Interviewer: How does an antibody grip a helix rich in glutamate and glutamine while also covering the hydrophobic patch beside it? That is the problem on this GTP cyclohydrolase from Falsibacillus.

The target sequence is MLIVDLDFKHPNQEMEQIHEQHLKFLKKYYENKTFMTSGPKLSANGGIIVAGNISRARLEEILKEDPYYQNGFMEFRIIEFSSTLVSSDIGVFFQEEIV

The starting Fv is VH: DVQLQESGPSLVKPSQTLSLTCSVTGDIVFLYMWSWIRKFPGNRLEYMGFVFFFGWIAYNPSLKSRISITRDTSKNQYYLDLNSVTTEDTATYYCANTGNGYWGQGTLVTVSA VL: DIVLTQSPATLSVTPGNSVSLSCRASQSVKNFLHWYQQKSHESPRLLIKYATERLSGIPSRFSGSGSGTDFTLSINSVETEDFGMYFCQQSRDDSRTFGGGTKLEIK

Backbone model:
Amino acid sequence: MLIVDLDFKHPNQEMEQIHEQHLKFLKKYYENKTFMTSGPKLSANGGIIVAGNISRARLEEILKEDPYYQNGFMEFRIIEFSSTLVSSDIGVFFQEEIV
Amino acid sequence: DVQLQESGPSLVKPSQTLSLTCSVTGDIVFLYMWSWIRKFPGNRLEYMGFVFFFGWIAYNPSLKSRISITRDTSKNQYYLDLNSVTTEDTATYYCANTGNGYWGQGTLVTVSA
Amino acid sequence: DIVLTQSPATLSVTPGNSVSLSCRASQSVKNFLHWYQQKSHESPRLLIKYATERLSGIPSRFSGSGSGTDFTLSINSVETEDFGMYFCQQSRDDSRTFGGGTKLEIK
């Protein structure tokens, strides 16, 4: 399982203008199920993406496709973990499958 | 589709705080920018401010000393507080998702003694 | 604040004719200029964003042009449903100023 910790840099009207391209980027990787969930941090500026079924190296390549990254509005760090304990109702979300 | 609905008092006394709620329903996936706009008598529009999905807030400088925009993302609700109102704050208040072109119906707020 | 001046204030037109609405900014807004329509008893409707980008679902008879300080909304072959108020709005700075509007009415 991979967690992406996003930091947004100095938002302005230029970042706003490219936001729809950022959403197209996110939609692409939700549709192919690379991204499982994402959202803004509640108490800090930034965001989280939860990703599965992907290597760290491939995820780094994907995140660099983000228009926010390419235009200097975003930085990221990736946290890898092994899912060893899971709730019975959500276990499918914590299974790591390499296809 | 997305629906936005403004709610709050229709009458506020001078010097009080005007407080409005925007409730959002429907398919809100990837919506990102929540704005308050008001329309004065005589068809003049004023942009009041916004909150961006990751928490970036900006206000019209003409209102910055009196305005607060907040959110509760767990309820899909966005809030406007406008302090120290006068009769010149009488207007129709809209919430909007301006990036995607969604608007509420608007609510008339009258400031009167 | 960046001031947007719209002209004319009122434009009377027979359906089928074409019109152009002007928006002039007091300083450059680059392409951060948007066009709205508002009909009686309705909320504003975004037509054009970033000077030239027509939103999905907006008829092709609407087009935007310009950059910097001078902007135009064109309506080719005006239809009866097009009558109402038209506003420009800038998003170059935080005031996000609207213009005073142009009323498009039947001649």
């Amino acid at each position: 399982m991979l967690i992406v910790d996003l930091d947004f840099k100095h938002p302005n009207q230029e970042m706003e203008q490219i936001h729809e391209q950022h959403l197209k980027f996110l939609k692409k990787y939700y549709e192919n199920k690379t991204f499982m969930t994402s959202g803004p941090k509640l108490s800090a500026n930034g965001g989280i993406i939860v990703a599965g079924n992907i290597s760290r190296a491939r995820l780094e390549e994907i995140l660099k496709e983000d228009p926010y990254y390419q235009n200097g509005f975003m930085e990221f760090r990736i946290i890898e973990f092994s899912s060893t304990l899971v709730s019975s109702d959500i276990g499918v979300f914590f299974q790591e499958e390499i296809v | 589709d997305v629906q936005l609905q403004e709610s709050g008092p229709s009458l506020v006394k001078p010097s009080q705080t005007l407080s409005l709620t925007c409730s959002v329903t429907g398919d809100i996936v990837f919506l990102y920018m929540w704005s308050w706009i008001r329309k004065f008598p005589g068809n003049r529009l004023e942009y009041m401010g916004f909150v961006f999905f990751f928490g970036w807030i900006a206000y019209n400088p003409s209102l910055k000393s009196r305005i607060s925009i907040t959110r509760d993302t767990s309820k899909n609700q966005y809030y406007l507080d406008l302090n120290s109102v006068t009769t010149e704050d009488t207007a129709t208040y809209y919430c909007a998702n301006t990036g995607n072109g969604y608007w509420g119906q608007g609510t008339l707020v009258t400031v009167s003694a | 604040d960046i001031v947007l001046t719209q002209s004319p204030a009122t434009l009377s037109v027979t359906p089928g004719n074409s019109v152009s609405l002007s928006c002039r900014a007091s300083q450059s807004v680059k392409n951060f200029l948007h066009w709205y329509q508002q009909k009686s008893h309705e909320s504003p409707r975004l037509l054009i964003k970033y000077a030239t980008e027509r939103l999905s679902g907006i008829p092709s008879r609407f087009s935007g042009s310009g950059s910097g300080t001078d902007f135009t909304l064109s309506i080719n072959s005006v239809e009866t449903e097009d009558f109402g108020m038209y506003f420009c709005q800038q998003s170059r700075d935080d005031s996000r100023t609207f213009g005073g509007g142009t009323k498009l009415e039947i001649k």

Designer: With charged, polar and nonpolar side chains, each in its place. All structures and changes in binding here come from computation, with no measurement to confirm them. Numbering is sequential along each chain; binder residues carry VH or VL, and the rest are the target's.

Interviewer: The starting design is our baseline. What about VL K30N, F32I, Y50S and D93E?

Designer: That candidate ranks far lower. In the baseline, VL K30 forms a salt bridge with E14, VL F32 lies against Q13, E14 and Q17, and VL Y50 covers Q17. No reliable pose emerges without them, perhaps because a charge and both rings go together.

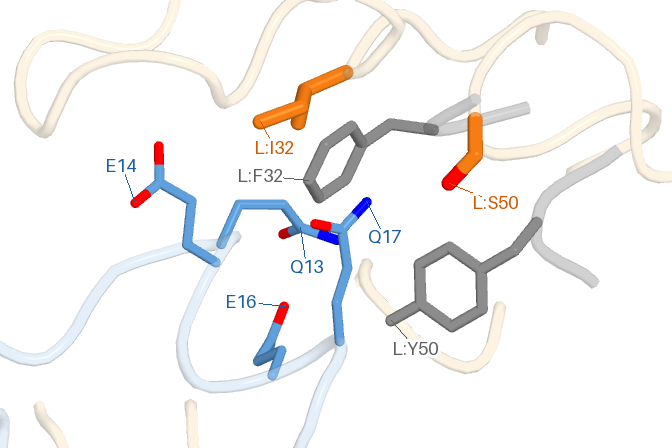
VL F32I and Y50S near Q13, E14 and Q17, with old side chains gray, new ones orange and target residues blue. Only one of the repeated predictions is pictured each time, with dashes for its possible hydrogen bonds; a bond that most other predictions lack is treated as absent in the text.

Interviewer: And VH Y32H with M33L?

Designer: The pair is predicted to be harmless, but the baseline stays. Leucine rests on E16 as methionine does, while histidine only grazes H19, where tyrosine packs.

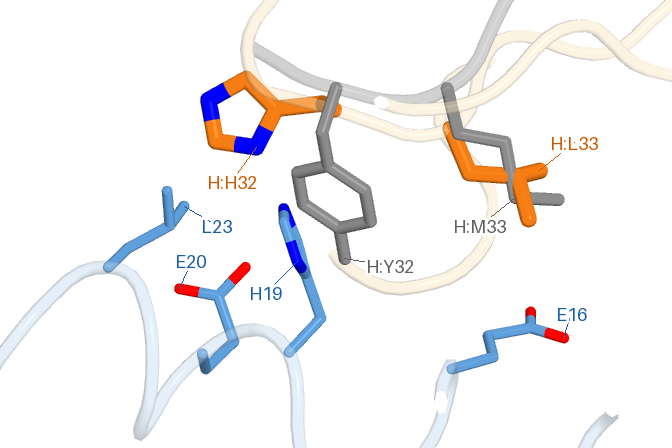
VH Y32H and M33L beside E16, H19 and L23.

Interviewer: VH F53P and F54Y, in CDR-H2?

Designer: The ranking hardly moves. Proline keeps H19 but loses P40. As the pose shifts, tyrosine reaches P40 and hydrogen-bonds to H22 and the G46 backbone, while other H19 packing disappears. Gains and losses seem to cancel.

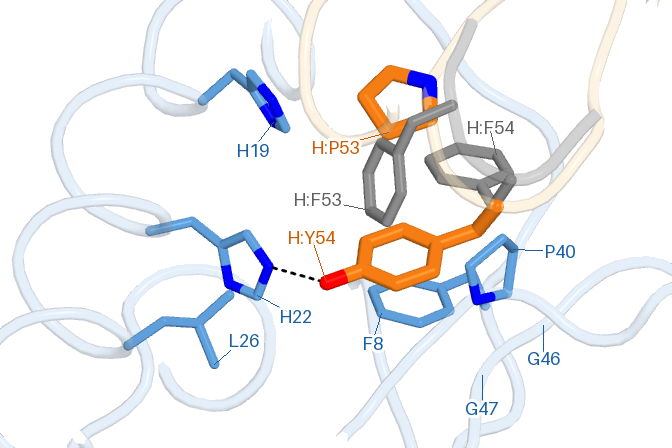
VH F53P and F54Y near F8, H19, H22 and P40.

Interviewer: What do VH Y32Q and F54V do?

Designer: They are expected to reduce affinity. Glutamine scarcely reaches H19, and valine keeps F8 but gives up P11 and M15. Either loss of packing could be responsible.

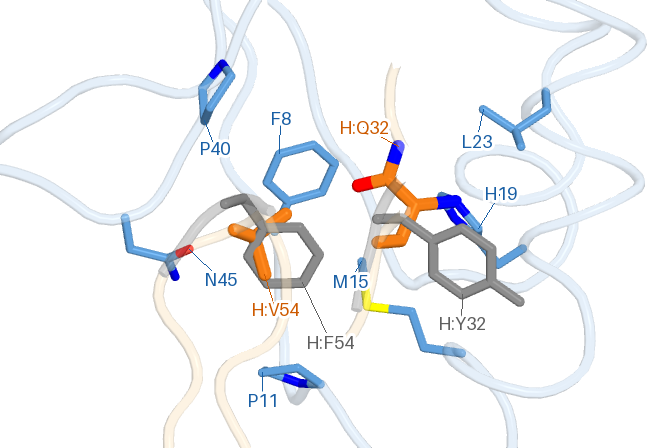
VH Y32Q and F54V near F8, P11, M15 and H19.

Interviewer: VL Y50V and R92P?

Designer: The modelled interaction gets weaker. Valine, much shorter than tyrosine, loses Q17, while VL 92 only brushes Q13 either way. The pose also shifts, taking VH F52 off E16 and H19.

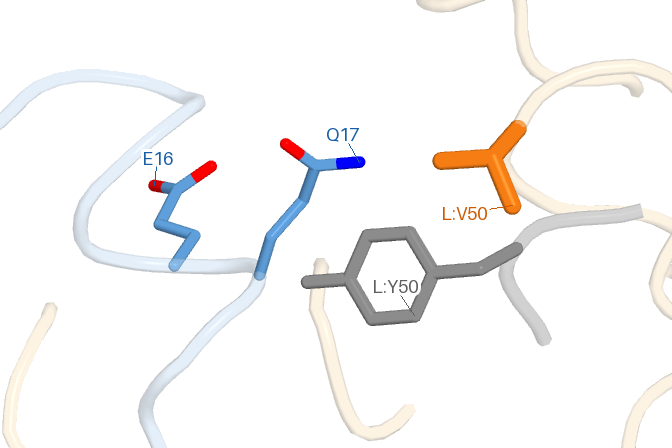
VL Y50V beside E16 and Q17.

Interviewer: Take VH Y32P with VL F32Y, Y50Q and S91Q.

Designer: The calculation strongly disfavors them, and the pose is uncertain. The swaps alter rings that cover H19 and the Q13 to Q17 stretch, but no single culprit can be identified.

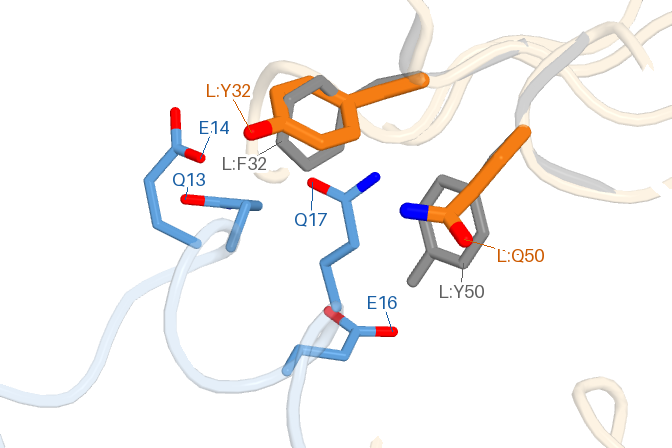
VL F32Y and Y50Q near Q13, E14 and Q17, laid onto the baseline pose.

Interviewer: How about VH M33L and F53I with VL R92N?

Designer: These are expected to enhance affinity, and all enter the baseline. Where arginine barely meets Q13, VL N92 makes backbone and side-chain hydrogen bonds, though VL D94 loses its own bond there. VH L33 keeps E16; VH I53 keeps P40 and cedes H19 to VH F54. Amide pairing with Q13 is a plausible contributor, but it isn't isolated.

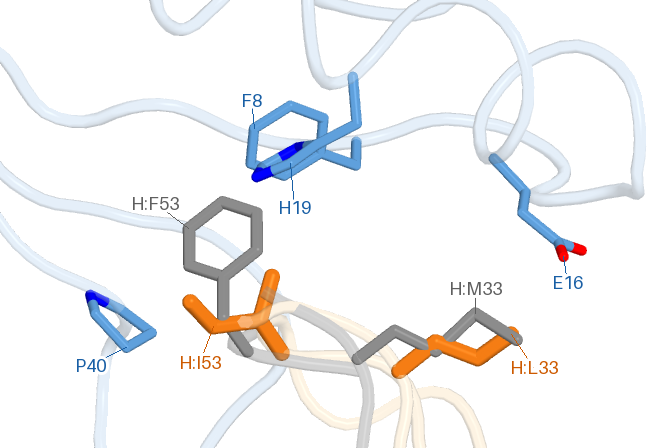
VH M33L and F53I near E16, H19 and P40.

Interviewer: VH Y32D and W56L, plus VL R96N?

Designer: This is predicted to be very harmful, leaving no dependable pose. VH W56 normally covers P11 and N12, and VL R96 pairs with E16. Removing a positive charge and adding a negative one probably suits this acidic helix poorly.

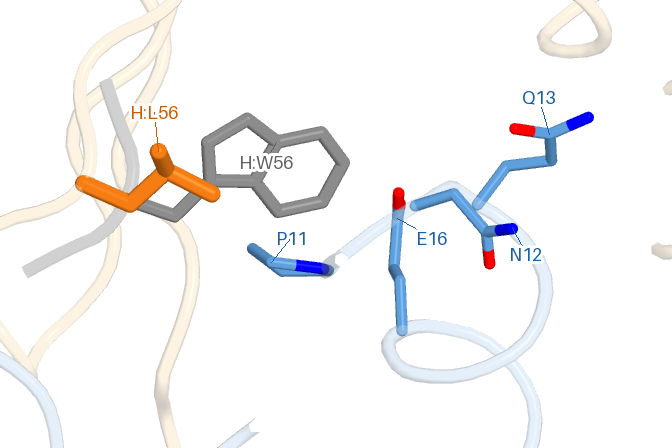
VH W56L near P11 and N12, laid onto the baseline pose.

Interviewer: VH Y32H and I53W with VL F32Q and Y50S?

Designer: They rank far lower, with no trustworthy pose. VH Y32H is tolerated earlier, so suspicion falls on tryptophan's bulk near P40 or the loss of both VL rings over Q17.

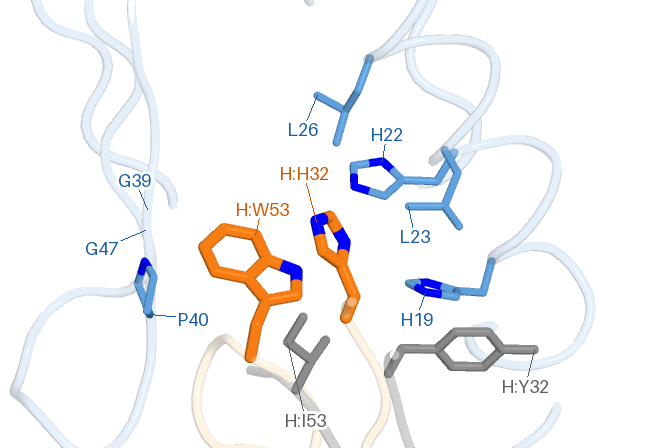
VH Y32H and I53W near H19, L23 and P40.

Interviewer: What about VH Y32R, F54M and G99T?

Designer: Predicted affinity is about unchanged, so none is kept. Arginine forms a salt bridge with E20 in a shifted pose, but VL K49 loses that same partner. Methionine touches F8 and M15, covering less than phenylalanine, and threonine just skims E16.

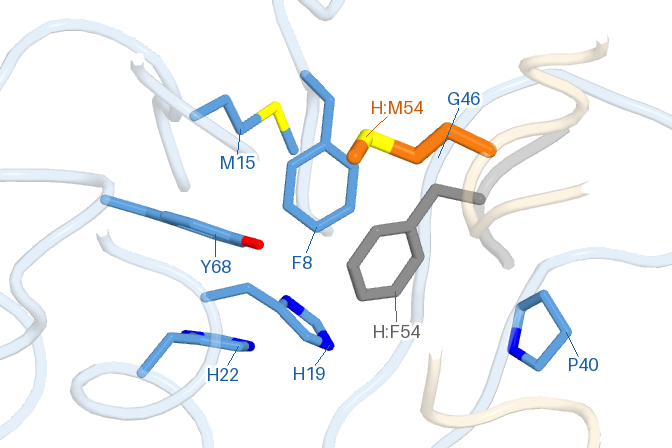
VH F54M near F8, M15, H19 and P40.

Interviewer: VH F30Y with VL R96I?

Designer: The modelled interaction gets much weaker, and the pose is unresolved. VH F30 only grazes L23 in this baseline, so the likelier cause is isoleucine's inability to pair with the E16 carboxylate.

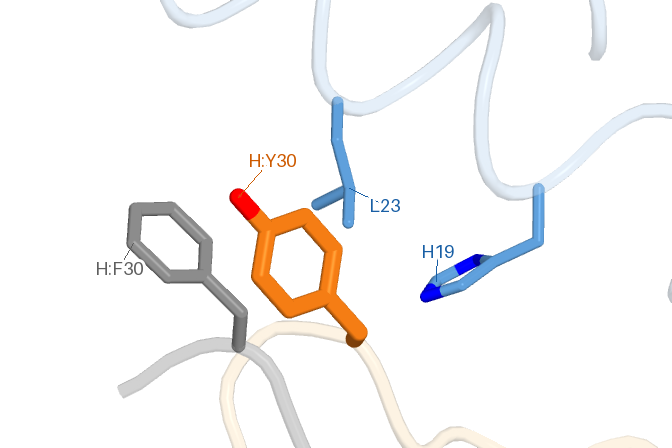
VH F30Y beside H19 and L23.

Interviewer: And VH F30N with VL Y50R and N92P?

Designer: These are heavily disfavored by the calculation; no convincing pose is found. The ring over Q17 goes, and proline has neither the backbone NH nor the side-chain amide that asparagine can offer Q13. Both could matter.

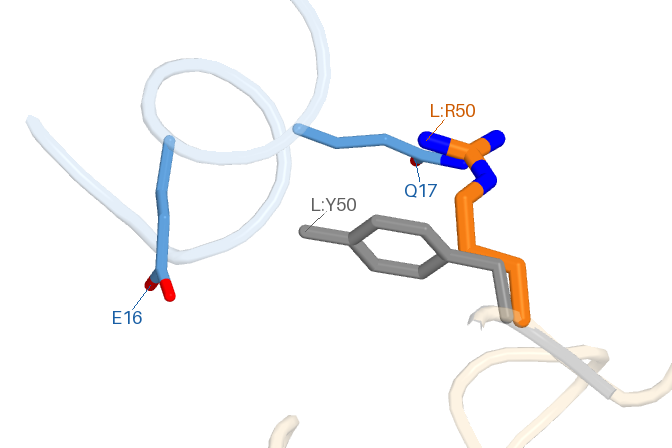
VL Y50R near E16 and Q17, laid onto the baseline pose.

Interviewer: VH I53F and N100R?

Designer: They rank level with the baseline, which stays. Phenylalanine trades P40 for F8, H19, H22 and Y68. Arginine reaches from CDR-H3 to E20, but VL K49 again lets go, so one salt bridge replaces another.

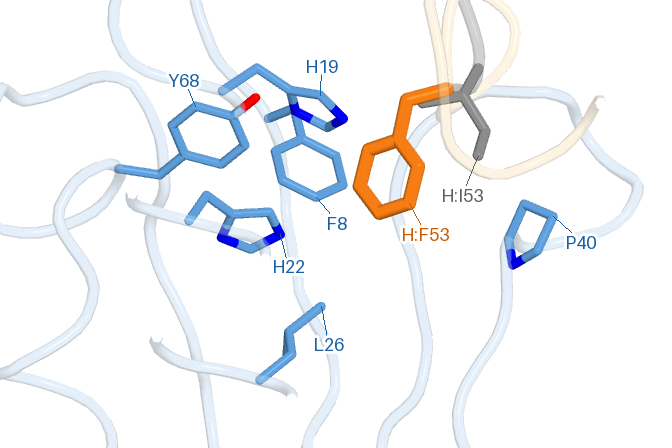
VH I53F among F8, H19, H22 and Y68.

Interviewer: What happens with VH F30H and VL D93T?

Designer: The pair is predicted to be helpful and joins the baseline. Histidine packs against L23 and hydrogen-bonds to E20, which phenylalanine's ring cannot do. VH N100 also bonds to E20, while the VL K49 bridge disappears. VL 93 has no lasting contact either way, though shedding negative charge might contribute.

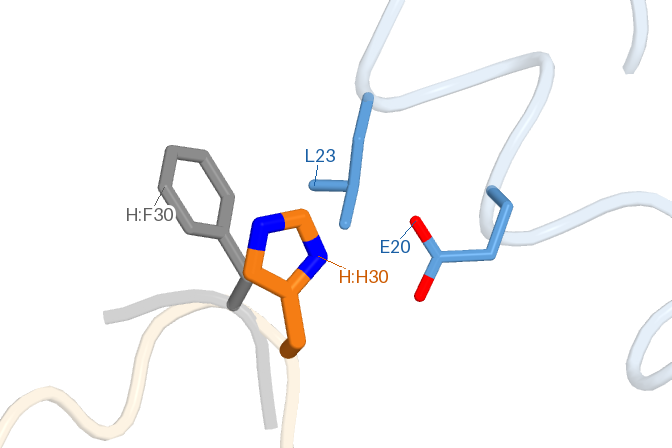
VH F30H beside E20 and L23.

Interviewer: VH Y32A and F52M with VL R96K?

Designer: Affinity is expected to fall sharply, and no pose is reliable. The rings over H19 and E20 and over M15 and E16 both go. Lysine retains the charge facing E16, but that is not enough in this combination.

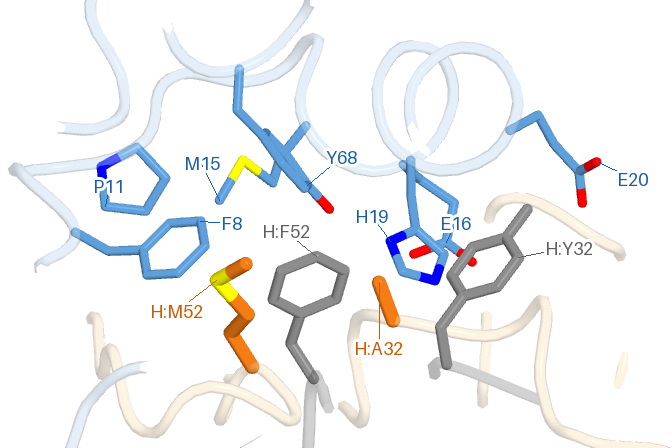
VH Y32A and F52M near M15, E16, H19 and E20.

Interviewer: VH I53K and VL F32W?

Designer: That ranks far lower, again without a settled pose. Lysine brings charge to the nonpolar P40 contact, and tryptophan may crowd Q13, E14 and Q17. Either is a possible cause.

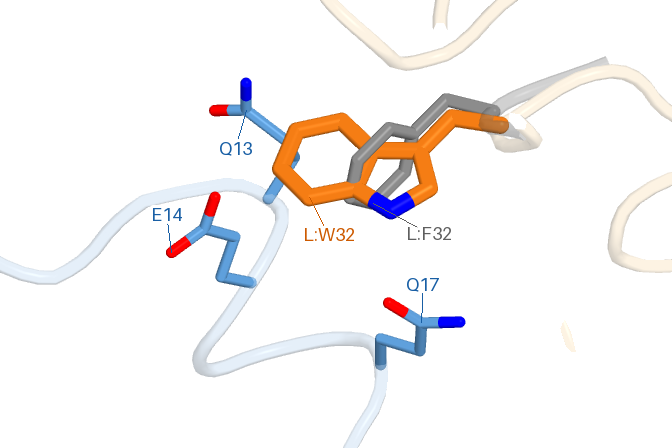
VL F32W near Q13, E14 and Q17, laid onto the baseline pose.

Interviewer: VH Y32H together with N100R?

Designer: The calculation is indifferent, and the baseline holds. Arginine turns the hydrogen bond with E20 into a salt bridge, while histidine loosens the packing on H19 and E20. These may offset each other.

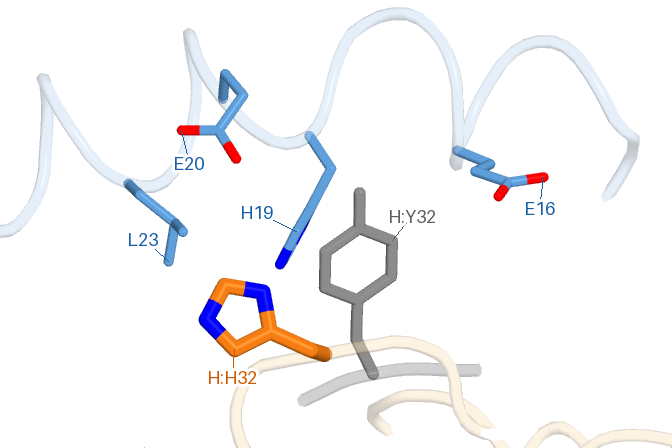
VH Y32H near H19, E20 and L23.

Interviewer: And VH Y32H, F54A, G55N and N100R?

Designer: The modelled interaction gets stronger, making this the baseline. VH H32 and R100 behave as in the previous candidate, which points to F54A, G55N or both, at least in this setting. Alanine touches F8 and P11 but gives up phenylalanine's wider coverage, and asparagine only brushes A44 and N45. VH I53 gains M15 and Y68, but does so without these two swaps too, so the contacts don't explain the gain.

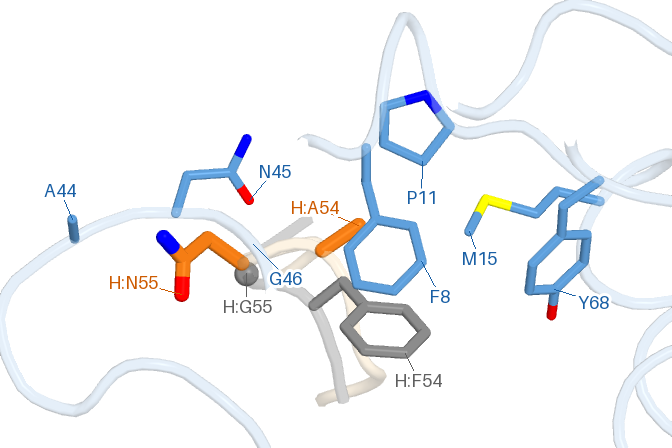
VH F54A and G55N near F8, P11, A44 and N45.

Interviewer: Which design comes out best overall?

Designer: That one, which ranks far above the start and has a confidently predicted interface. It carries VH F30H, Y32H, M33L, F53I, F54A, G55N and N100R, with VL R92N and D93T.

Its sequence is VH: DVQLQESGPSLVKPSQTLSLTCSVTGDIVHLHLWSWIRKFPGNRLEYMGFVFIANWIAYNPSLKSRISITRDTSKNQYYLDLNSVTTEDTATYYCANTGRGYWGQGTLVTVSA VL: DIVLTQSPATLSVTPGNSVSLSCRASQSVKNFLHWYQQKSHESPRLLIKYATERLSGIPSRFSGSGSGTDFTLSINSVETEDFGMYFCQQSNTDSRTFGGGTKLEIK

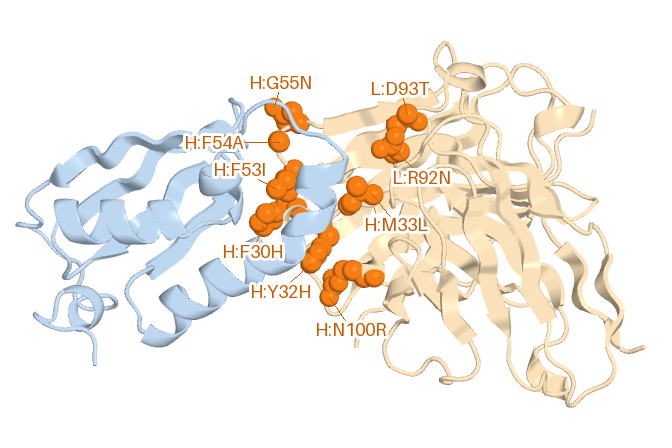
The whole final complex, with the target pale blue, the binder pale orange and side chains that differ from the start as orange spheres.

Interviewer: So what does this target want from a binder?

Designer: The predictions favor positive charges facing the helix's glutamates: VL K30 at E14, VL R96 at E16 and VH R100 at E20, although adding that last bridge doesn't reliably improve the ranking. They favor aromatic cover from VL F32 and Y50 around Q17, VH F52 over E16 and H19, and VH W56 over P11 and N12, with an amide at VL 92 for Q13.

The patch around F8, M15, P40 and Y68 suits nonpolar side chains, with isoleucine at VH 53 and alanine at VH 54 beside N55 in the best design. Histidine fits VH 30, where it ends up against P40, and VH 32 tolerates several residues.

The calculations argue against replacing VL F32, Y50 or R96, and against lysine or tryptophan at VH 53. Each of those swaps comes with others, so the warning is firmest for the combinations.